Nanobody mutations against a DUF1659 domain-containing protein

The target is a DUF1659 domain-containing protein from Bacillaceae.

Target sequence: MAQTMVKAMKLRLTYEIGIGEGGKAIFKSKTYGGVVETATADQLFQVGQALASLSNDPLSMLEKNDLYEVIG

Starting nanobody sequence: QLQLVESGGGLVQAGGSLRLSCTASGSVSRMGWFRQGPGKEREFVAYIYWKGGKQYYADSVKGRFTISRDNAKNTLYLQMNSLKSEDTAVYYCAAVAPQVFNGEQVWGKGTRVTVSS

Predicted starting complex, target first:
């Protein structure tokens, strides 16, 4: 029977870094790997907010990116 | 729900000045102004980020318009100097709330500016 196994867990922060042509926001992302499987949403949110507090660029998006391997 | 209330529009002679205001009902990440002239599409005028105060302007208004904010009153301003007939438009306040992921820009109802020659 095939199964899935978590292979990697990452946290992606997307910041607004300015305003471009037509008044549209410009974004920049940074991704942090090595997230442990037991990390909770509350822990990830706290880390994201702490990192965002170090920047004048506002945080626009915080994403949890999980990669699974299918094993048969 | 974030709400925006514009004021300060009116009739002004070319070469004159006018100051627009926009008060937000809650916290914002950035606020700005767009305008729509007769028979034209809505166009960007200016934006200001609440944290840090960084300002952005459309080329057509640089040197004539100044965007600013009053954090205590949660109010955005647009000082418009050296007004031209082509500045005639409905001016819309726009804002984005802080920490609204993929959040849309919120719009005010607009305030009309008419520049007469």
């Amino acid at each position: 029977m095939a199964q899935t196994m978590v292979k990697a867990m990452k946290l992606r922060l997307t910041y607004e870094i300015g305003i471009g042509e037509g008044g549209k926001a410009i974004f920049k992302s940074k991704t942090y790997g090595g997230v442990v499987e037991t990390a909770t949403a509350d822990q990830l949110f706290q880390v994201g907010q702490a990192l965002a507090s170090l920047s004048n660029d506002p945080l626009s998006m915080l994403e949890k990116n999980d990669l699974y391997e299918v094993i048969g | 729900q974030l709400q925006l209330v514009e004021s300060g529009g009116g009739l002004v002679q070319a070469g004159g000045s006018l100051r627009l205001s926009c008060t937000a009902s809650g916290s914002v990440s950035r606020m700005g102004w767009f305008r729509q002239g007769p028979g034209k599409e809505r166009e960007f005028v200016a934006y200001i980020y609440w944290k840090g105060g960084k300002q952005y302007y459309a080329d057509s208004v640089k040197g004539r318009f100044t965007i600013s904010r009053d954090n205590a009153k949660n109010t955005l301003y647009l000082q418009m100097n050296s007004l031209k007939s082509e500045d005639t438009a409905v001016y819309y306040c726009a804002a984005v709330a802080p920490q609204v992921f993929n959040g849309e820009q919120v719009w005010g109802k607009g305030t009309r500016v008419t520049v007469s020659s």

All structures and binding effects described here come from computation rather than measurement.

The first candidate changes the binder's Q to G at position 99 and F to K at position 101. Q99 grazes target Q49 and L59, while F101 rests on target S60 and M61. Claim: this candidate binds better than the starting design. Agree or disagree?

Prediction: Disagree; it's about equal, so the start remains the running best. Both new residues only brush the target, but binder V100 settles against target L59, which may offset the loss of the ring.

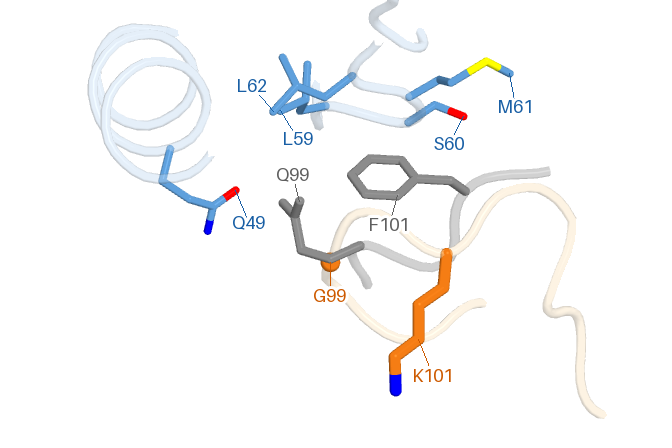
Q to G at position 99 and F to K at position 101 near target L59, S60 and M61, with old side chains gray, new ones orange and target residues blue. The close-ups each come from a single predicted structure, whose polar contacts are dashed; the text follows the consensus of the predictions, so the two can differ.

Binder R30 forms a salt bridge with target E16 and touches I19, while binder Y56 lies against target G18 and I19. What's the likely effect of R to D at position 30 with Y to E at position 56?

Prediction: Likely a large loss in binding, with no reliable bound structure. Aspartate may repel target E16, and glutamate is a poor partner for nonpolar I19, but the two effects cannot be separated here.

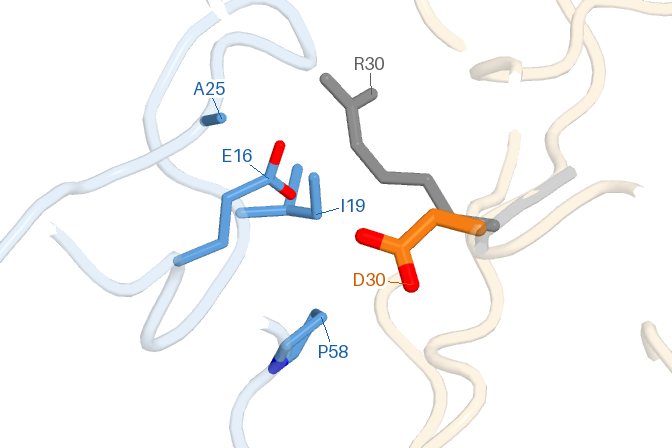
R to D at position 30, overlaid on the earlier pose beside target E16 and I19.

Binder Y49 hydrogen-bonds to target E16 and the G18 backbone, and nestles against both residues, I19 and P58. Will Y to L at position 49 let the binder engage the target more strongly?

Prediction: No, far less strongly. The binder can no longer be placed with confidence, probably because leucine's side chain offers neither the hydrogen bonds nor the broad ring.

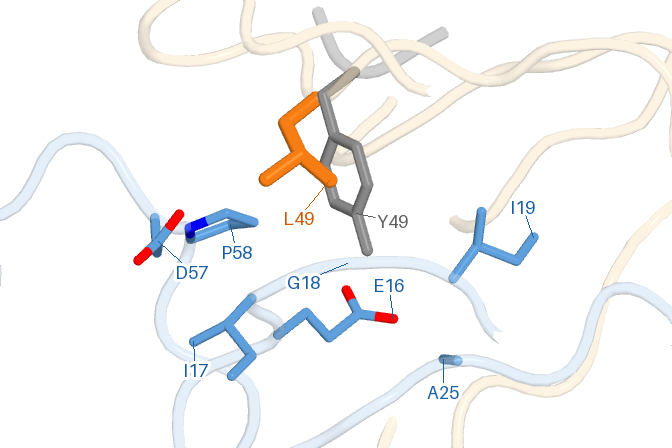
Y to L at position 49 among target E16, G18, I19 and P58.

Binder Q99 only skims target Q49 and L59. What is the expected effect of Q to L at position 99?

Prediction: Expected to have no real effect, so the mutation is not kept. Leucine fits against target F45, Q49 and L59, but the added contact does not translate into a predicted gain.

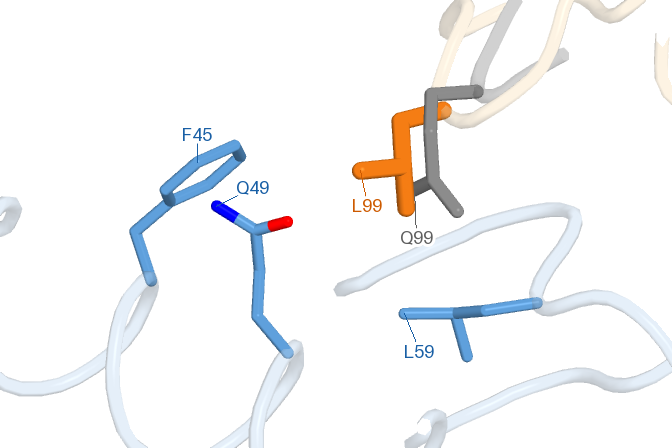
Q to L at position 99 beside target F45, Q49 and L59.

Claim: R to T at position 30, replacing the arginine that meets target E16 and I19, makes a better binder than the running best. Agree or disagree?

Prediction: Disagree; it is modelled to bind far worse, with no dependable pose. Threonine is short and uncharged, so losing the salt bridge is a likely cause.

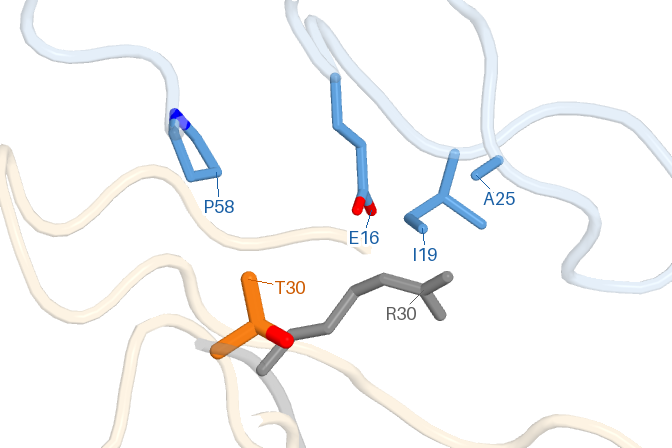
R to T at position 30 near target E16 and I19.

Binder V100 makes only glancing contact with target S60. What's the likely effect of V to L at position 100?

Prediction: Likely no real change, and valine stays. Leucine reaches target F45 and L59, and its backbone hydrogen-bonds to that of M61. However, binder R30 loses its packing against target E16, as does binder F101 against target M61, so gains and losses may cancel.

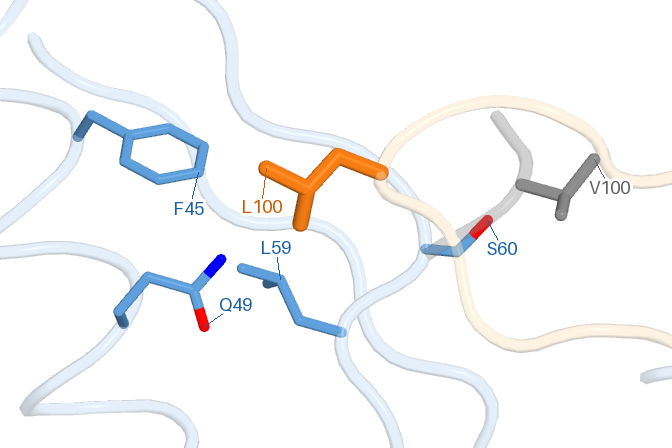
V to L at position 100 near target F45, L59 and S60, with the old binder overlaid on the new pose.

Binder R30 pairs its charge with target E16 and leans on I19. Will R to M at position 30 make the binder hold on more strongly?

Prediction: No, far less strongly, and no convincing complex emerges. Methionine keeps much of arginine's reach without its charge, which suggests that length alone is not enough beside target E16.

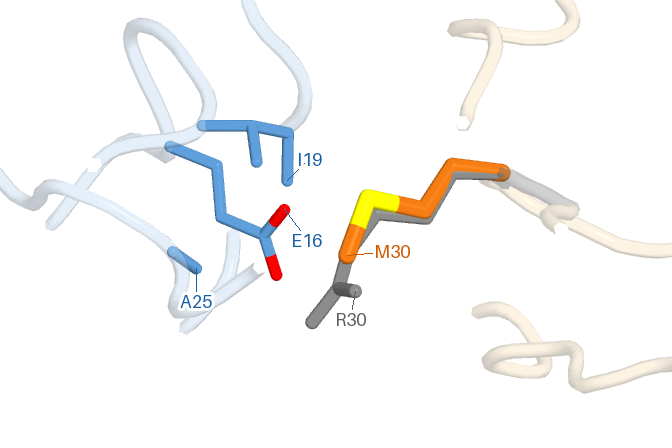
R to M at position 30, overlaid on the earlier pose near target E16 and I19.

Binder K51 hydrogen-bonds to the backbone of target S55 and touches N56, while binder F101 covers target S60 and M61. What is the expected effect of K to Y at position 51 with F to W at position 101?

Prediction: Expected to diminish binding greatly, leaving the pose uncertain. Losing lysine's hydrogen bond or crowding the interface with larger rings could each be responsible.

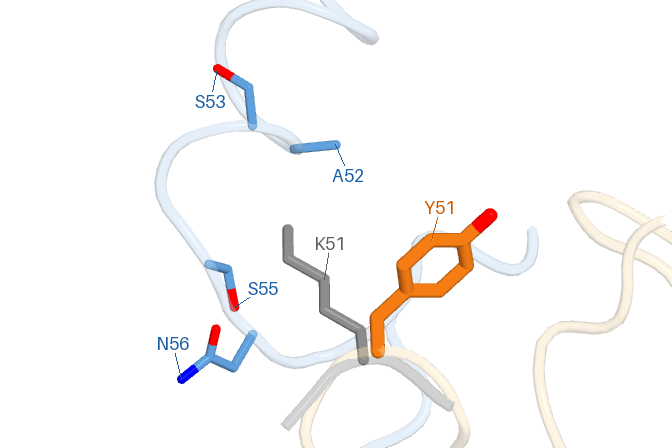
K to Y at position 51, overlaid on the earlier pose beside target S55 and N56.

Claim: F to G at position 101, removing the ring that sits on target S60 and M61, improves on the running best. Agree or disagree?

Prediction: Agree, it is computed to bind better and becomes the running best. G101 makes a backbone-to-backbone hydrogen bond with target S60, and binder V100 now rests on target L59 and M61. Glycine's small size and flexibility probably let the main chain approach more closely.

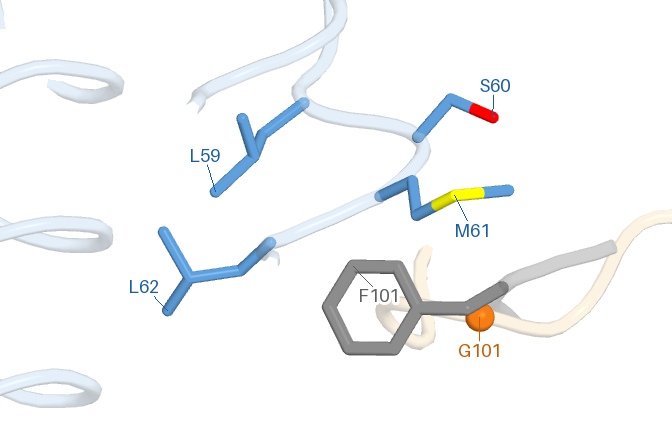
F to G at position 101 beside target L59, S60 and M61.

In the running best, binder G52 just brushes target N56, and binder Q99 grazes target S60. What's the likely effect of G to N at position 52 with Q to L at position 99?

Prediction: Likely a gain in binding, and both mutations are carried forward. N52 lies against target N56 and hydrogen-bonds to its backbone, while L99 meets the hydrophobic target residues F45 and L59. Binder K51 adds a bond to the backbone of target A52, though binder V100 loses its packing. Leucine alone was neutral earlier, which hints at a role for asparagine, but that candidate still had F101, so the credit is uncertain.

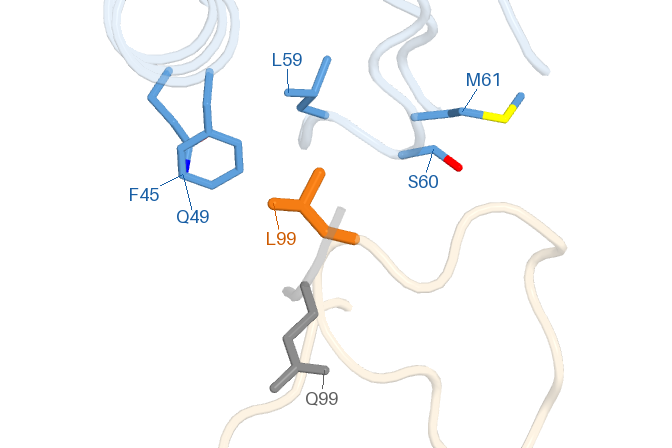
Q to L at position 99 near target F45, L59 and S60.

Binder G101 bonds to target S60 through its backbone. Will G to L at position 101 let the binder engage more strongly?

Prediction: No, less strongly. Leucine finds no lasting contact and the hydrogen bond disappears, consistent with a bulky side chain hindering the backbone's approach.

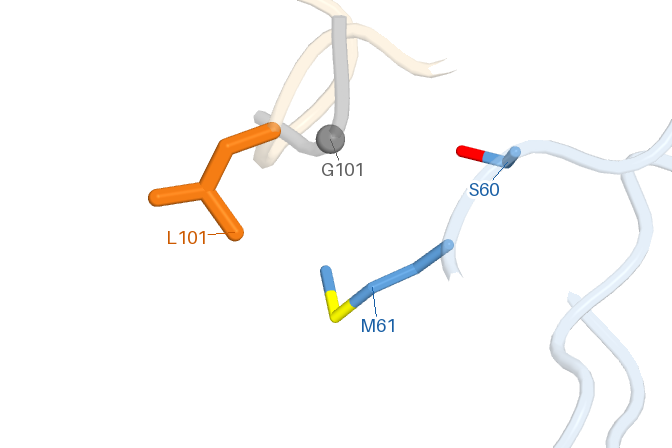
G to L at position 101 beside target S60 and M61.

Binder K51 hydrogen-bonds to the backbones of target A52 and S55 and lies along N56. What is the expected effect of K to R at position 51?

Prediction: Expected to diminish binding sharply. Arginine keeps the charge but trades those contacts for a bond to the backbone of target S53. The site seems to suit lysine's compact amino group better than arginine's broad, flat tip.

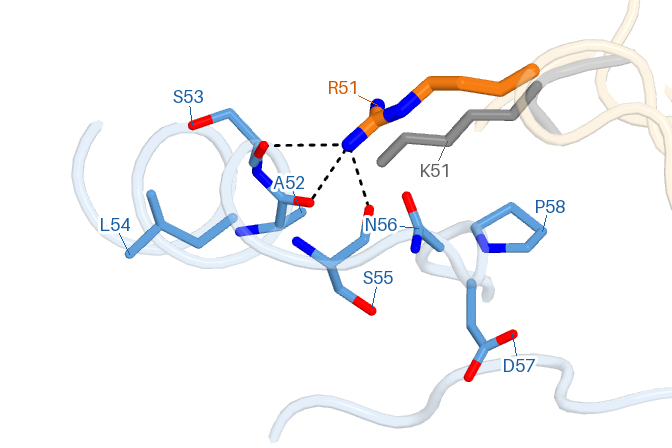
K to R at position 51 among target A52, S53, S55 and N56.

Binder N52 touches target N56 and bonds to its backbone. Claim: N to V at position 52 gives a better binder than the running best. Agree or disagree?

Prediction: Disagree; it is modelled to bind far worse. Valine still touches target N56 but cannot make the hydrogen bond. Binder K51 also loses its bond to target A52, and binder F44 its packing on target I19. New contacts from binder S29 and L99 apparently cannot compensate.

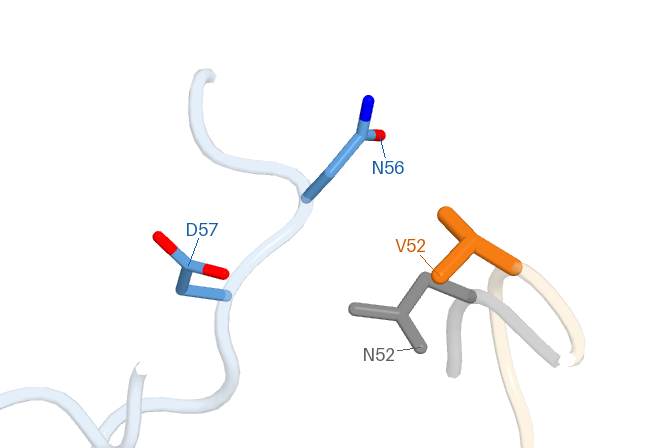
N to V at position 52 beside target N56 and D57.

Binder N52 bonds to target N56, and binder Y56 covers target G18 and I19. What's the likely effect of N to K at position 52 with Y to L at position 56?

Prediction: Likely a large loss in binding, without a trustworthy pose. Lysine may be too long to reproduce asparagine's bond, and leucine may cover less than the ring. Neither mutation can be blamed alone.

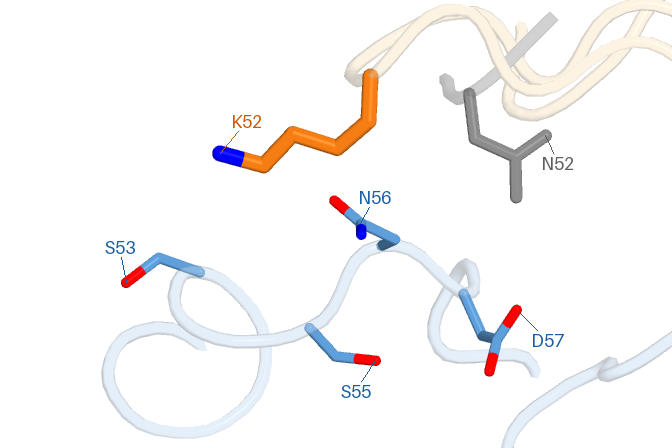
N to K at position 52 near target S55, N56 and D57.

Binder L99 sits against target F45 and L59. Will L to G at position 99 let the binder grip more strongly?

Prediction: No, less strongly. Glycine only skims target L59 and S60, and binder K51 loses its bond to target A52, although binder V100 gains contact with target L59. Leucine's hydrophobic contact seems useful here, but both residues appeared in neutral candidates earlier, so its value probably depends on the rest of the binder.

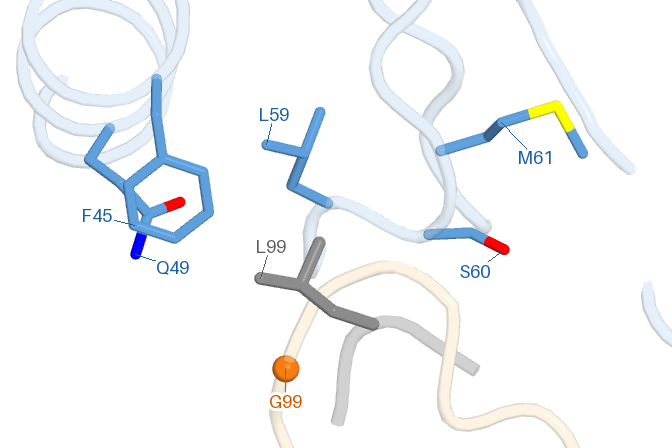
L to G at position 99 near target F45, L59 and S60.

Binder V100 now has only a light touch on target S60. What is the expected effect of V to G at position 100?

Prediction: Expected to enhance binding, making this the running best. G100 forms its own backbone-to-backbone hydrogen bond with target S60. As at position 101, removing a side chain probably frees the loop to lie along the target strand.

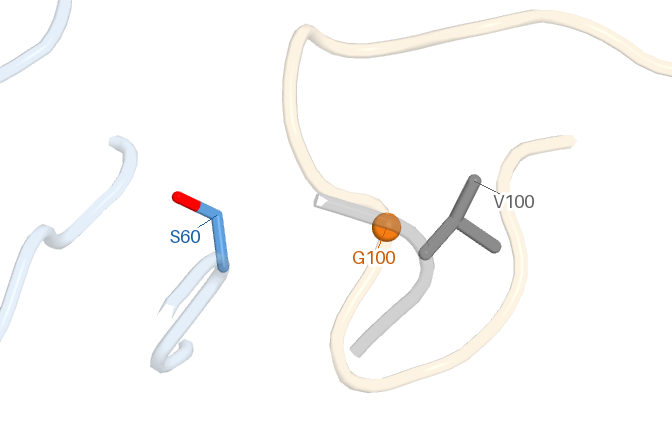
V to G at position 100 beside target S60.

Binder Y49 still bonds to target E16 and G18 and contacts I19 and P58. Claim: Y to A at position 49 improves on the running best. Agree or disagree?

Prediction: Disagree; it is computed to bind far worse. Alanine keeps no stable contact, and extra packing by binder R30 and L99 does not make up for it. As with leucine here, the missing ring and hydroxyl are the likely reason.

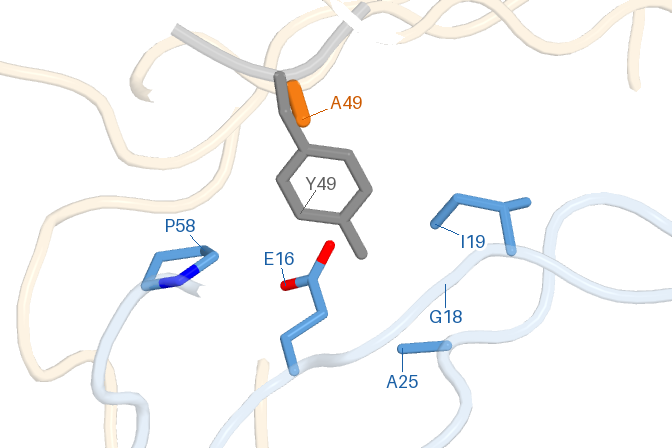
Y to A at position 49 among target E16, G18, I19 and P58.

The best design overall combines G to N at position 52, Q to L at position 99, V to G at position 100 and F to G at position 101. It has a confidently modelled interface and is predicted to bind far better than the start.

Final sequence: QLQLVESGGGLVQAGGSLRLSCTASGSVSRMGWFRQGPGKEREFVAYIYWKNGKQYYADSVKGRFTISRDNAKNTLYLQMNSLKSEDTAVYYCAAVAPLGGNGEQVWGKGTRVTVSS

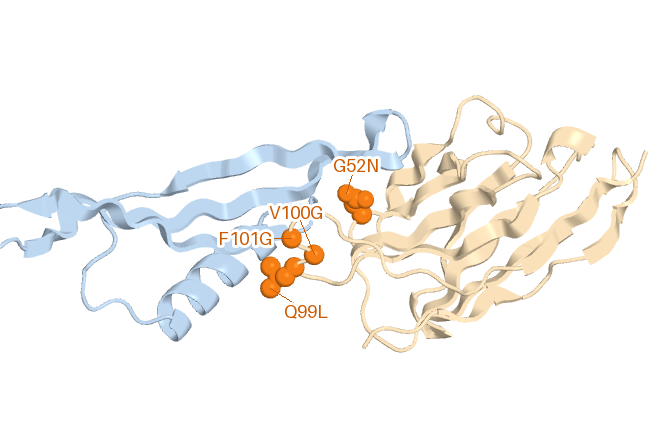
The final complex, with the target pale blue, the binder pale orange and side chains that differ from the start as orange spheres.

What does this target want from a binder? Around target E16, G18 and I19, the predictions favor a positively charged arginine at binder position 30 and a hydrogen-bonding tyrosine at 49. The binder's aromatic F44, Y47 and Y56 also surround target I19, though none is tested alone. Near target A52, S55 and N56, they favor lysine at 51 and asparagine at 52, both bonding to the target's backbone. Leucine at 99 suits target F45 and L59 in this setting, and glycines at 100 and 101 let the binder's backbone pair with target S60.

The predictions argue against removing the charge at 30, shrinking the tyrosine at 49, or using arginine at 51, valine at 52 or bulky side chains at 100 and 101.